Q: What is the target?

A: It is a LytTR family DNA-binding domain-containing protein from Ligilactobacillus animalis, possibly just one domain of it. The binder is a nanobody. Every structure and binding effect described here is computed, not measured.

Q: Here are the sequences, each numbered sequentially along its chain rather than by an antibody scheme.

Target: MISLNSQAGKVYAITEHGSYQIKKKLYEVAELLSPDFVKISRSEFVNLNYLDHLELTVQGTIALKLKNGTTTFVARRCVKNLKERLGI

Starting nanobody: DVQLVESGGGLVHPGGSLRLSCAASGRVSSIAIMGWFRQAPGKDREFVAAIWRKIGPTYYADSVQGRFTISRDNDKNSVYLQMNSLKPEDTAVYYCAANVGGLNPRIPENYDYWGRGTQVTVSS

Here is the predicted structure of the unmutated complex.
Amino acid sequence: MISLNSQAGKVYAITEHGSYQIKKKLYEVAELLSPDFVKISRSEFVNLNYLDHLELTVQGTIALKLKNGTTTFVARRCVKNLKERLGI
Amino acid sequence: DVQLVESGGGLVHPGGSLRLSCAASGRVSSIAIMGWFRQAPGKDREFVAAIWRKIGPTYYADSVQGRFTISRDNDKNSVYLQMNSLKPEDTAVYYCAANVGGLNPRIPENYDYWGRGTQVTVSS
Repeated sequence: MISLNSQAGKVYAITEHGSYQIKKKLYEVAELLSPDFVKISRSEFVNLNYLDHLELTVQGTIALKLKNGTTTFVARRCVKNLKERLGI
Repeated sequence: DVQLVESGGGLVHPGGSLRLSCAASGRVSSIAIMGWFRQAPGKDREFVAAIWRKIGPTYYADSVQGRFTISRDNDKNSVYLQMNSLKPEDTAVYYCAANVGGLNPRIPENYDYWGRGTQVTVSS
């Protein structure tokens, strides 16, 4: 599993093989995530083994480029913990 | 400041193996990604492999995938490149490098610190 997110009140697991809806609340699924996952916003968790690299926007926001080609953005309140997990 | 010292280079016959080591010292806690690059005479420096220092994936150039393995030993602040099934085309100076910002590890301009290199020669 690459990431876990919530969109319009529905929870999705993003995998190498596609997106799958999970009929549970985000916090319930998040409790089952391996230690490799990190919260990057209220609505999104990302598996750090699928992180390709970071980019910095001109506004100073951290973007995550994932190995499946997608880009997601780290909420400001999540930046400190993300950096600690990555050792930066 | 970070200092990187490579070791383990040498001369081997085609099909042989070598293990390169890179020891990091100084402000090593600032490093996100460690990488290996190589440069053959008359060619540009090319990406070989990279690894996140703490948590994250490994990366390999297509030309070495399946033959080379990058690993780390954080207690020793070291990364290693196991090179198997070596070919004459692998002959180059191999450089260890440190990417502080966690930026795209395939791009040499994203690396802030570089070692002096170690020569690998694959020849019959």

Where do they meet?

A: The target's site includes a strand from Asp52 to Glu55, a helical stretch from Glu84 to Leu86, and loop residues such as Leu48, Asn49, Leu51 and Gly87. The binder's CDR2 lies against the loops and helix, while its CDR3 meets the strand.

Q: The first trial is N104T. The binder's Asn104, in CDR3, rests against the target's His53. With this mutation, would predicted binding get stronger?

A: No, it would weaken greatly, and no reliable pose emerges. Threonine branches right beside the backbone, which may not suit this loop.

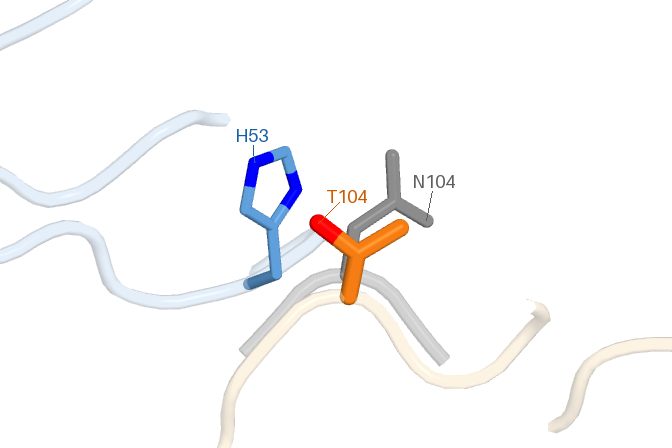
N104T beside the target's His53, with the old side chain gray, the new one orange and target residues blue. In every panel, a dashed line is a polar contact in that particular model; the text goes by what most predictions agree on, which may be fewer bonds.

Q: The binder's Arg53, in CDR2, hydrogen-bonds to the backbone of the target's Gly87. Does R53N raise, lower or preserve predicted binding?

A: It raises it greatly, and this becomes the best design so far. Asn53 has no lasting target contact. The binder's Ile55 also leaves the target's Asp36, and its Pro57 leaves Leu51 and Lys67. These losses don't explain the gain, though a long, flexible arginine may cost more to hold in place than its bond repays.

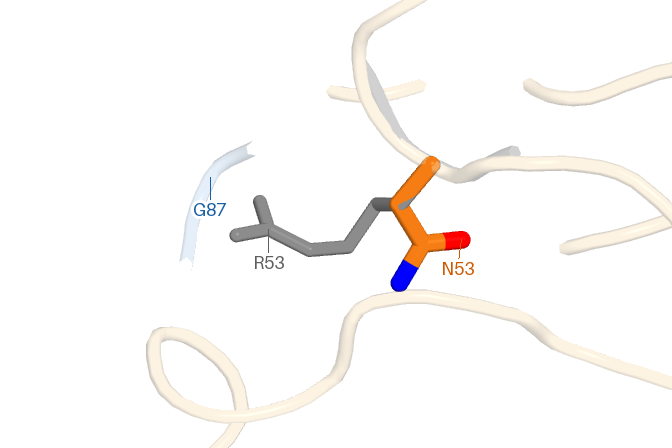
R53N with the target's Gly87.

Q: The binder's neighboring Lys54 hydrogen-bonds to the target's Glu84 backbone and lies against Leu86 and Gly87. True or false: compared with the best design so far, K54R changes predicted binding very little.

A: True, so lysine stays. Arginine loses the hydrogen bond but still touches Leu86 and Gly87. A long, positive side chain seems to matter more than that particular bond.

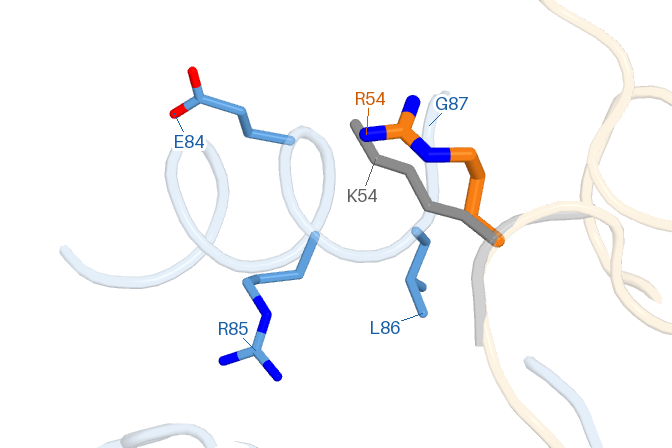
K54R with the target's Glu84, Arg85, Leu86 and Gly87.

Q: In CDR3, the binder's Pro105 only grazes the target's Asp52 and His53. Would P105H strengthen predicted binding?

A: No, it would weaken it sharply, leaving no dependable pose. Proline's ring restricts the backbone, so its job may be to shape the loop.

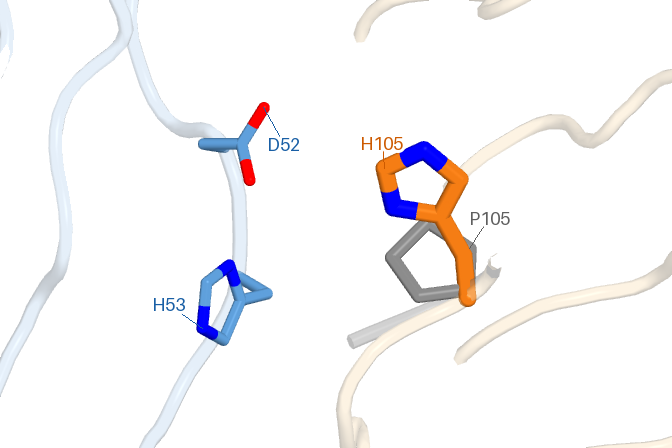
P105H laid onto the earlier design's pose, with the target's Asp52 and His53.

Q: The binder's Leu103, in the same loop, brushes the target's His53 and Leu54. What does L103I do to predicted binding?

A: It lowers it greatly, and the model finds no convincing placement. Isoleucine is just as large and greasy, so its branch nearer the backbone is the likely trouble.

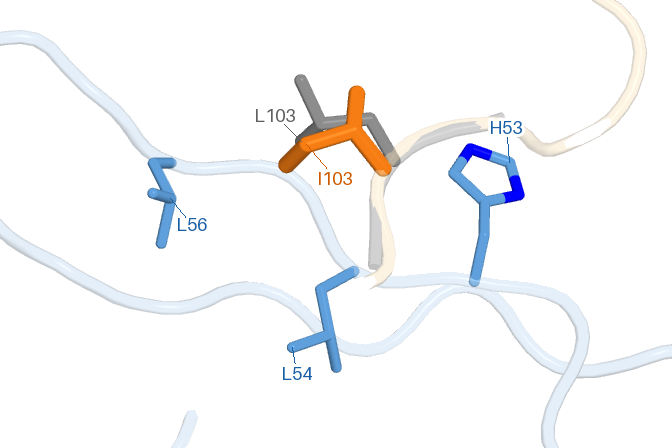
L103I with the target's His53, Leu54 and Leu56.

Q: The binder's Gly102 makes a backbone-to-backbone hydrogen bond with the target's Leu54. True or false: G102V hardly changes predicted binding.

A: False; it deteriorates badly, with no trustworthy pose. Having no side chain probably lets glycine approach the strand closely, or adopt backbone angles that valine resists.

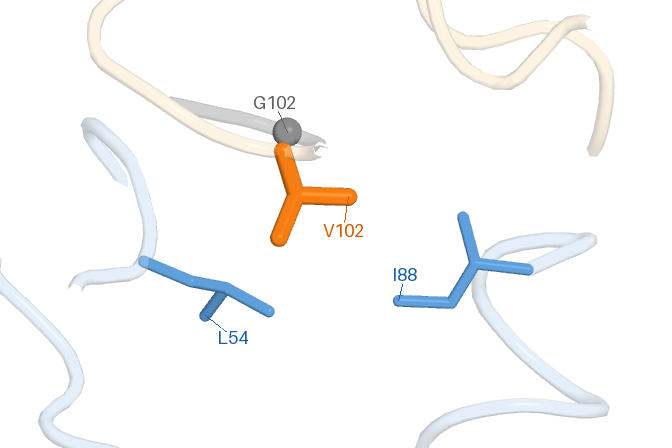
G102V with the target's Leu54 and Ile88.

Q: Back at the binder's Leu103, which lightly touches the target's His53 and Leu54, would L103P make predicted binding stronger?

A: No, much weaker, and the pose becomes uncertain. Proline removes a backbone NH and constrains the chain, plausibly disturbing the bond made by Gly102 next door.

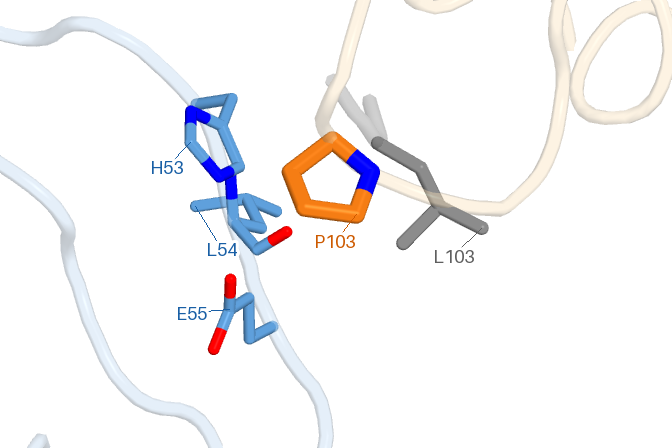
L103P laid onto the earlier design's pose, with the target's His53, Leu54 and Glu55.

Q: N104P replaces the binder's asparagine that leans on the target's His53. Is predicted binding raised, lowered or preserved?

A: Lowered, by a lot, with no reliable pose. Like threonine, proline limits backbone shape, so this position may need a conformation that asparagine reaches more easily.

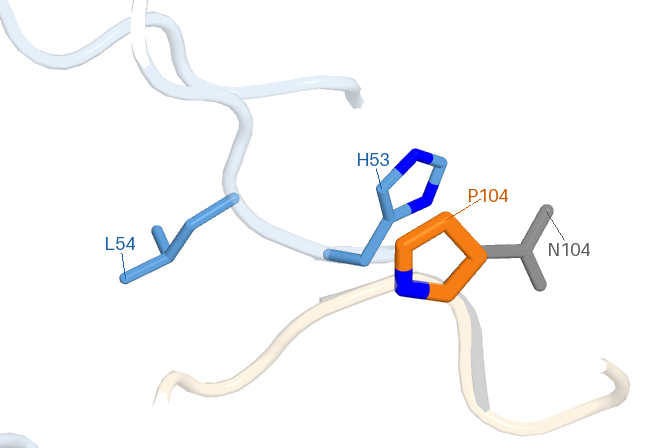
N104P laid onto the earlier design's pose, with the target's His53 and Leu54.

Q: In CDR2, the binder's Gly56 makes glancing contact with the target's Asn49. True or false: G56R leaves predicted binding nearly unchanged.

A: False; it improves, and R53N+G56R is now the best design so far. Arg56 only skims the target's Asp36 and Asn49. Attraction to the negative Asp36 could help, but no salt bridge appears.

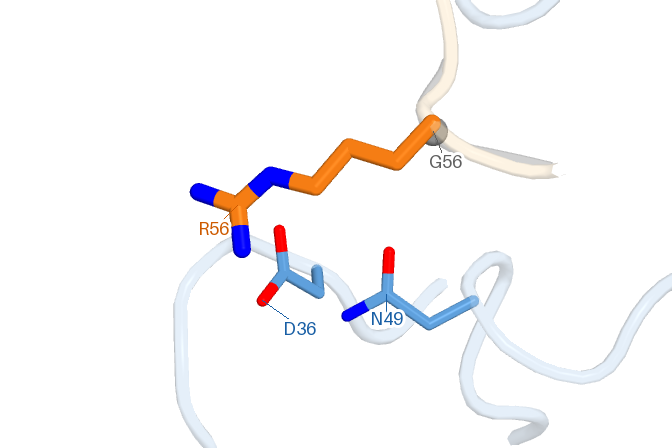
G56R with the target's Asp36 and Asn49.

Q: In this design the binder's Lys54 lies against the target's Leu86 and Gly87. Would K54E strengthen predicted binding?

A: No, it would weaken it severely, and no clear pose remains. The target's helix ends here, exposing backbone carbonyls near the acidic Glu84, a setting that probably repels a negative charge.

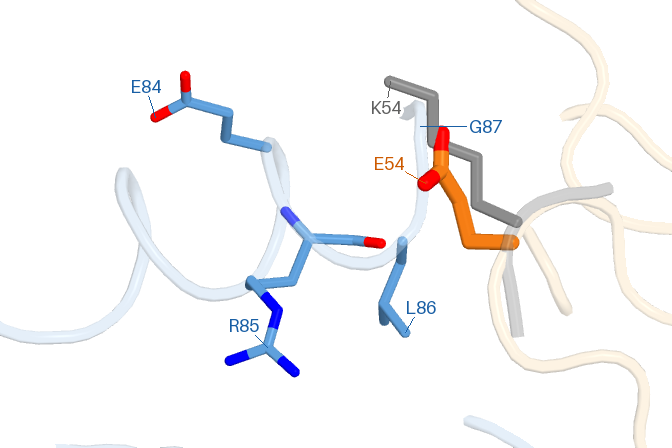
K54E laid onto the earlier design's pose, with the target's Glu84, Arg85, Leu86 and Gly87.

Q: G102L replaces the binder's glycine whose backbone bonds to the target's Leu54. Which way does predicted binding go, if it moves?

A: Far down. Leu102 presses against the target's Leu54 and Ile88, but the backbone bond is gone. CDR2 shifts too: the binder's Trp52, Pro57 and Thr58 gain contacts, while its Ile55 leaves the target's Leu51. As with valine, a side chain here seems to obstruct the approach to the strand.

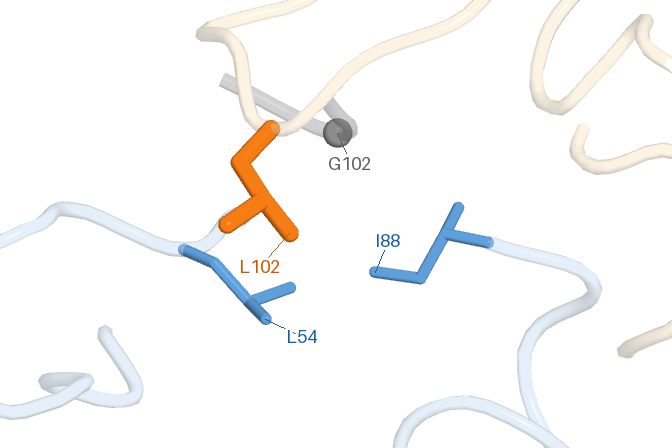
G102L with the target's Leu54 and Ile88.

Q: K54R returns, now alongside Arg56, with the binder's Lys54 touching the target's Leu86 and Gly87. True or false: predicted binding changes very little.

A: True, and lysine is kept. Arginine makes the same contacts. Set beside glutamate, this suggests that the position wants positive charge in either form.

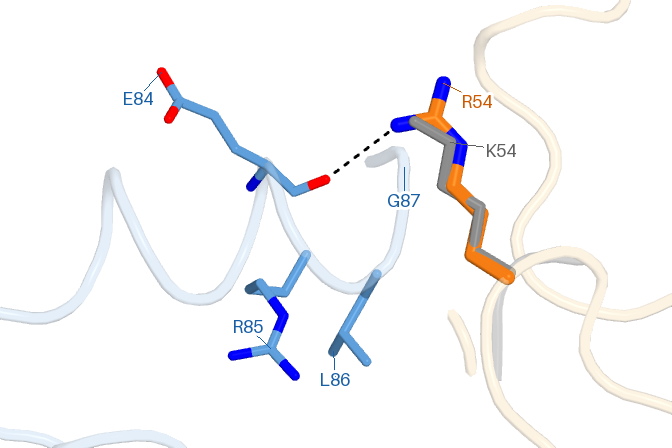
K54R with the target's Glu84, Arg85, Leu86 and Gly87.

Q: The binder's Arg106, in CDR3, forms a salt bridge with the target's Asp52 but also sits near the positive Lys67. Would R106S strengthen predicted binding?

A: No, it would weaken it greatly. Ser106 holds no steady contact, although the binder's Thr58 and Tyr59 now reach the target's Lys67. The salt bridge apparently outweighs any repulsion.

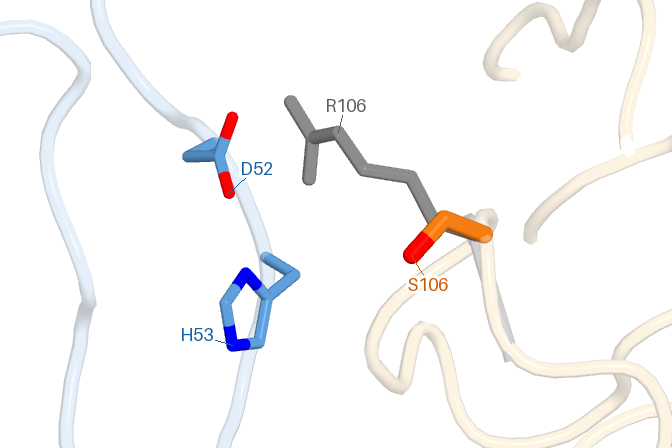
R106S with the target's Asp52 and His53.

Q: The binder's Ile55, in CDR2, nestles against the target's Leu48, Leu51 and Leu86. Does I55S raise, lower or preserve predicted binding?

A: It lowers it sharply. Serine makes no lasting contact and is presumably too small and polar to cover this hydrophobic patch.

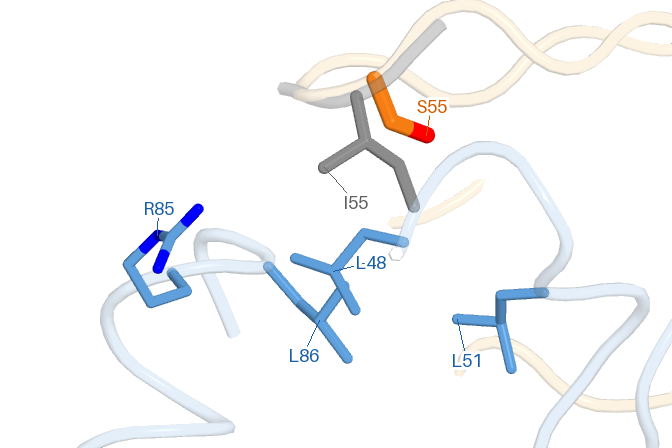
I55S with the target's Leu48, Leu51, Arg85 and Leu86.

Q: In CDR1, the binder's Ala32 just reaches the target's Leu86 and Ile88. True or false: A32Y has little effect on predicted binding.

A: False; it deteriorates, though less than with I55S. Tyrosine lies against the target's Leu54, Leu86, Gly87 and Ile88. The added contact doesn't explain the loss, unless the ring crowds the site.

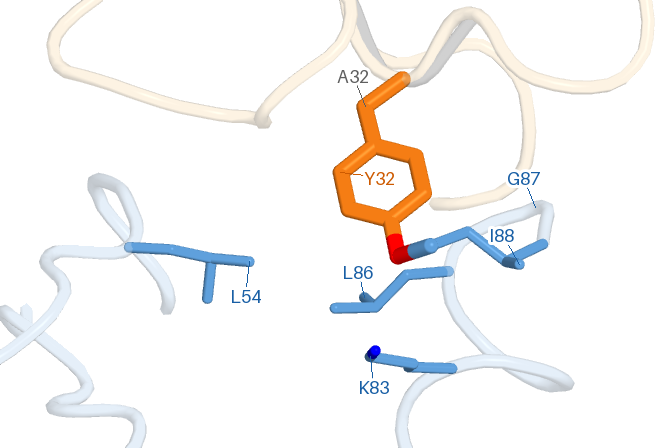
A32Y with the target's Leu54, Lys83, Leu86, Gly87 and Ile88.

Q: If the binder's Ile55, set among the target's Leu48, Leu51 and Leu86, underwent I55F, would predicted binding get stronger?

A: No, far weaker. Phenylalanine keeps Leu48 and Leu86 but misses Leu51. The binder's Trp52, Lys54 and Pro57 each lose a contact, although its Arg56 gains a hydrogen bond to the target's Asn49. Taken with serine, this suggests that the patch needs the right shape as well as hydrophobicity.

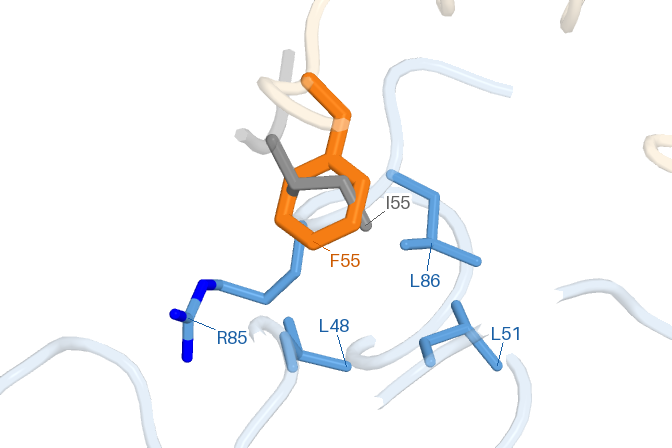
I55F with the target's Leu48, Leu51, Arg85 and Leu86.

Q: The binder's Leu103 now brushes the target's His53, Leu54 and Glu55. How does L103M affect predicted binding?

A: It preserves it, and leucine stays. Methionine settles against the target's Leu54. Like leucine, and unlike isoleucine or proline, it is unbranched beside the backbone and keeps its NH, which may be what matters.

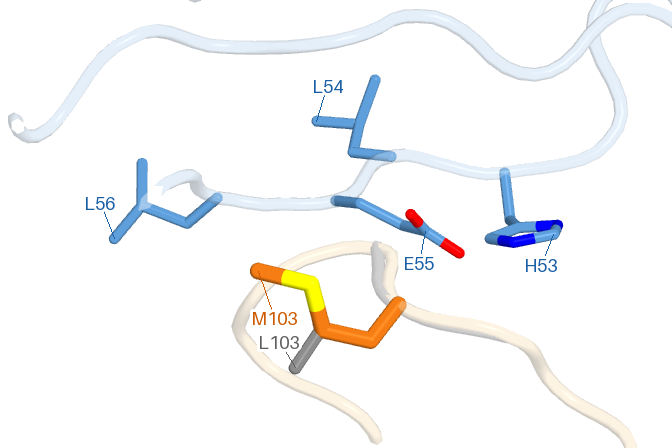
L103M with the target's His53, Leu54, Glu55 and Leu56.

Q: P105T replaces the binder's proline that grazes the target's Asp52 and His53. True or false: predicted binding barely moves.

A: False; it falls steeply. Thr105 has no stable contact. The binder's Ile55 leaves the target's Leu51, while its Lys54 bonds to the Glu84 backbone and its Tyr59 meets Lys67. Changes that distant suggest that proline helps seat the whole binder.

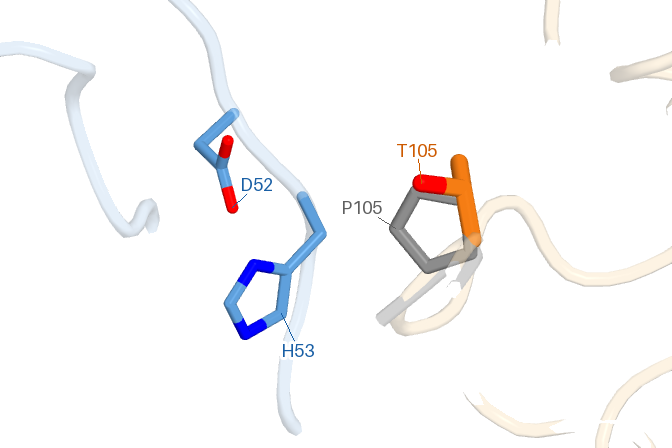
P105T with the target's Asp52 and His53.

Q: Would P105V, replacing that same light contact with the target's Asp52 and His53, strengthen predicted binding?

A: No, it would weaken it greatly. Valine also makes no steady contact, and the interface shifts as it does with threonine. Aromatic, polar and greasy replacements all fare poorly, pointing to proline's backbone constraint.

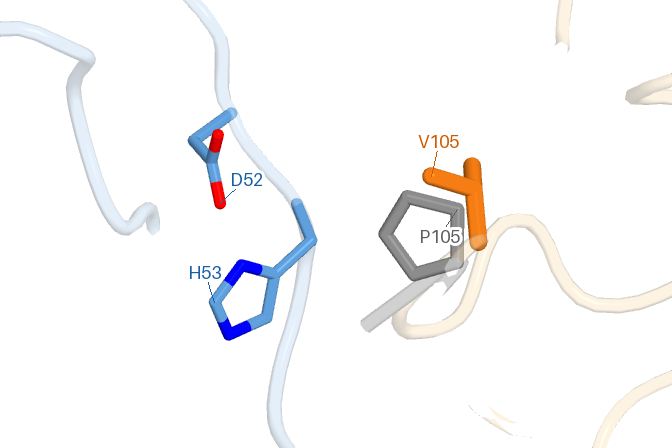
P105V with the target's Asp52 and His53.

Q: Which design is best overall?

A: R53N+G56R, which is predicted to bind far better than the start and has a confidently modelled interface.

Final nanobody: DVQLVESGGGLVHPGGSLRLSCAASGRVSSIAIMGWFRQAPGKDREFVAAIWNKIRPTYYADSVQGRFTISRDNDKNSVYLQMNSLKPEDTAVYYCAANVGGLNPRIPENYDYWGRGTQVTVSS

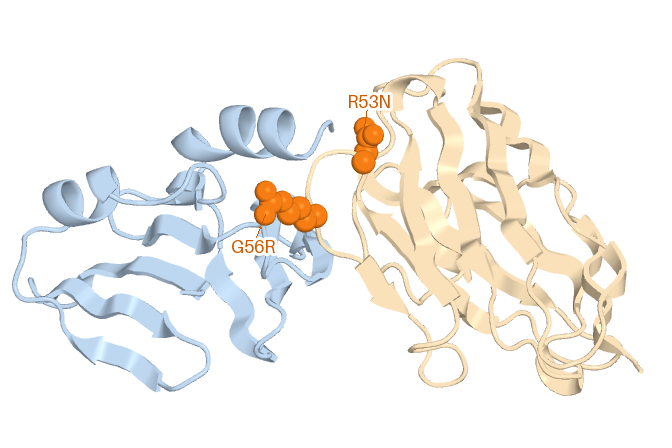
The final complex, with the target pale blue, the binder pale orange and the side chains changed from the start as orange spheres.

Q: What does this target want from a binder?

A: In CDR2, the predictions favor the binder's Ile55 on the target's three leucines, with a positive residue at binder position 54 near the helix end. They prefer Asn53 and Arg56, though neither makes a firm contact. The binder's Trp52, Pro57 and Tyr59 also carry the interface, through packing and Tyr59's hydrogen bonds to the target's backbone, but none is varied here.

In CDR3, they favor Gly102 bonded to the target's strand, leucine or methionine at 103, Asn104, Pro105, and Arg106 paired with the target's Asp52.

They argue against a negative charge at binder position 54, a small polar or aromatic residue at 55, added bulk at 32 or 102, proline or branching beside the backbone at 103 and 104, and giving up Pro105 or Arg106. Here, keeping the loops' shape and fit appears to count for more than adding contacts.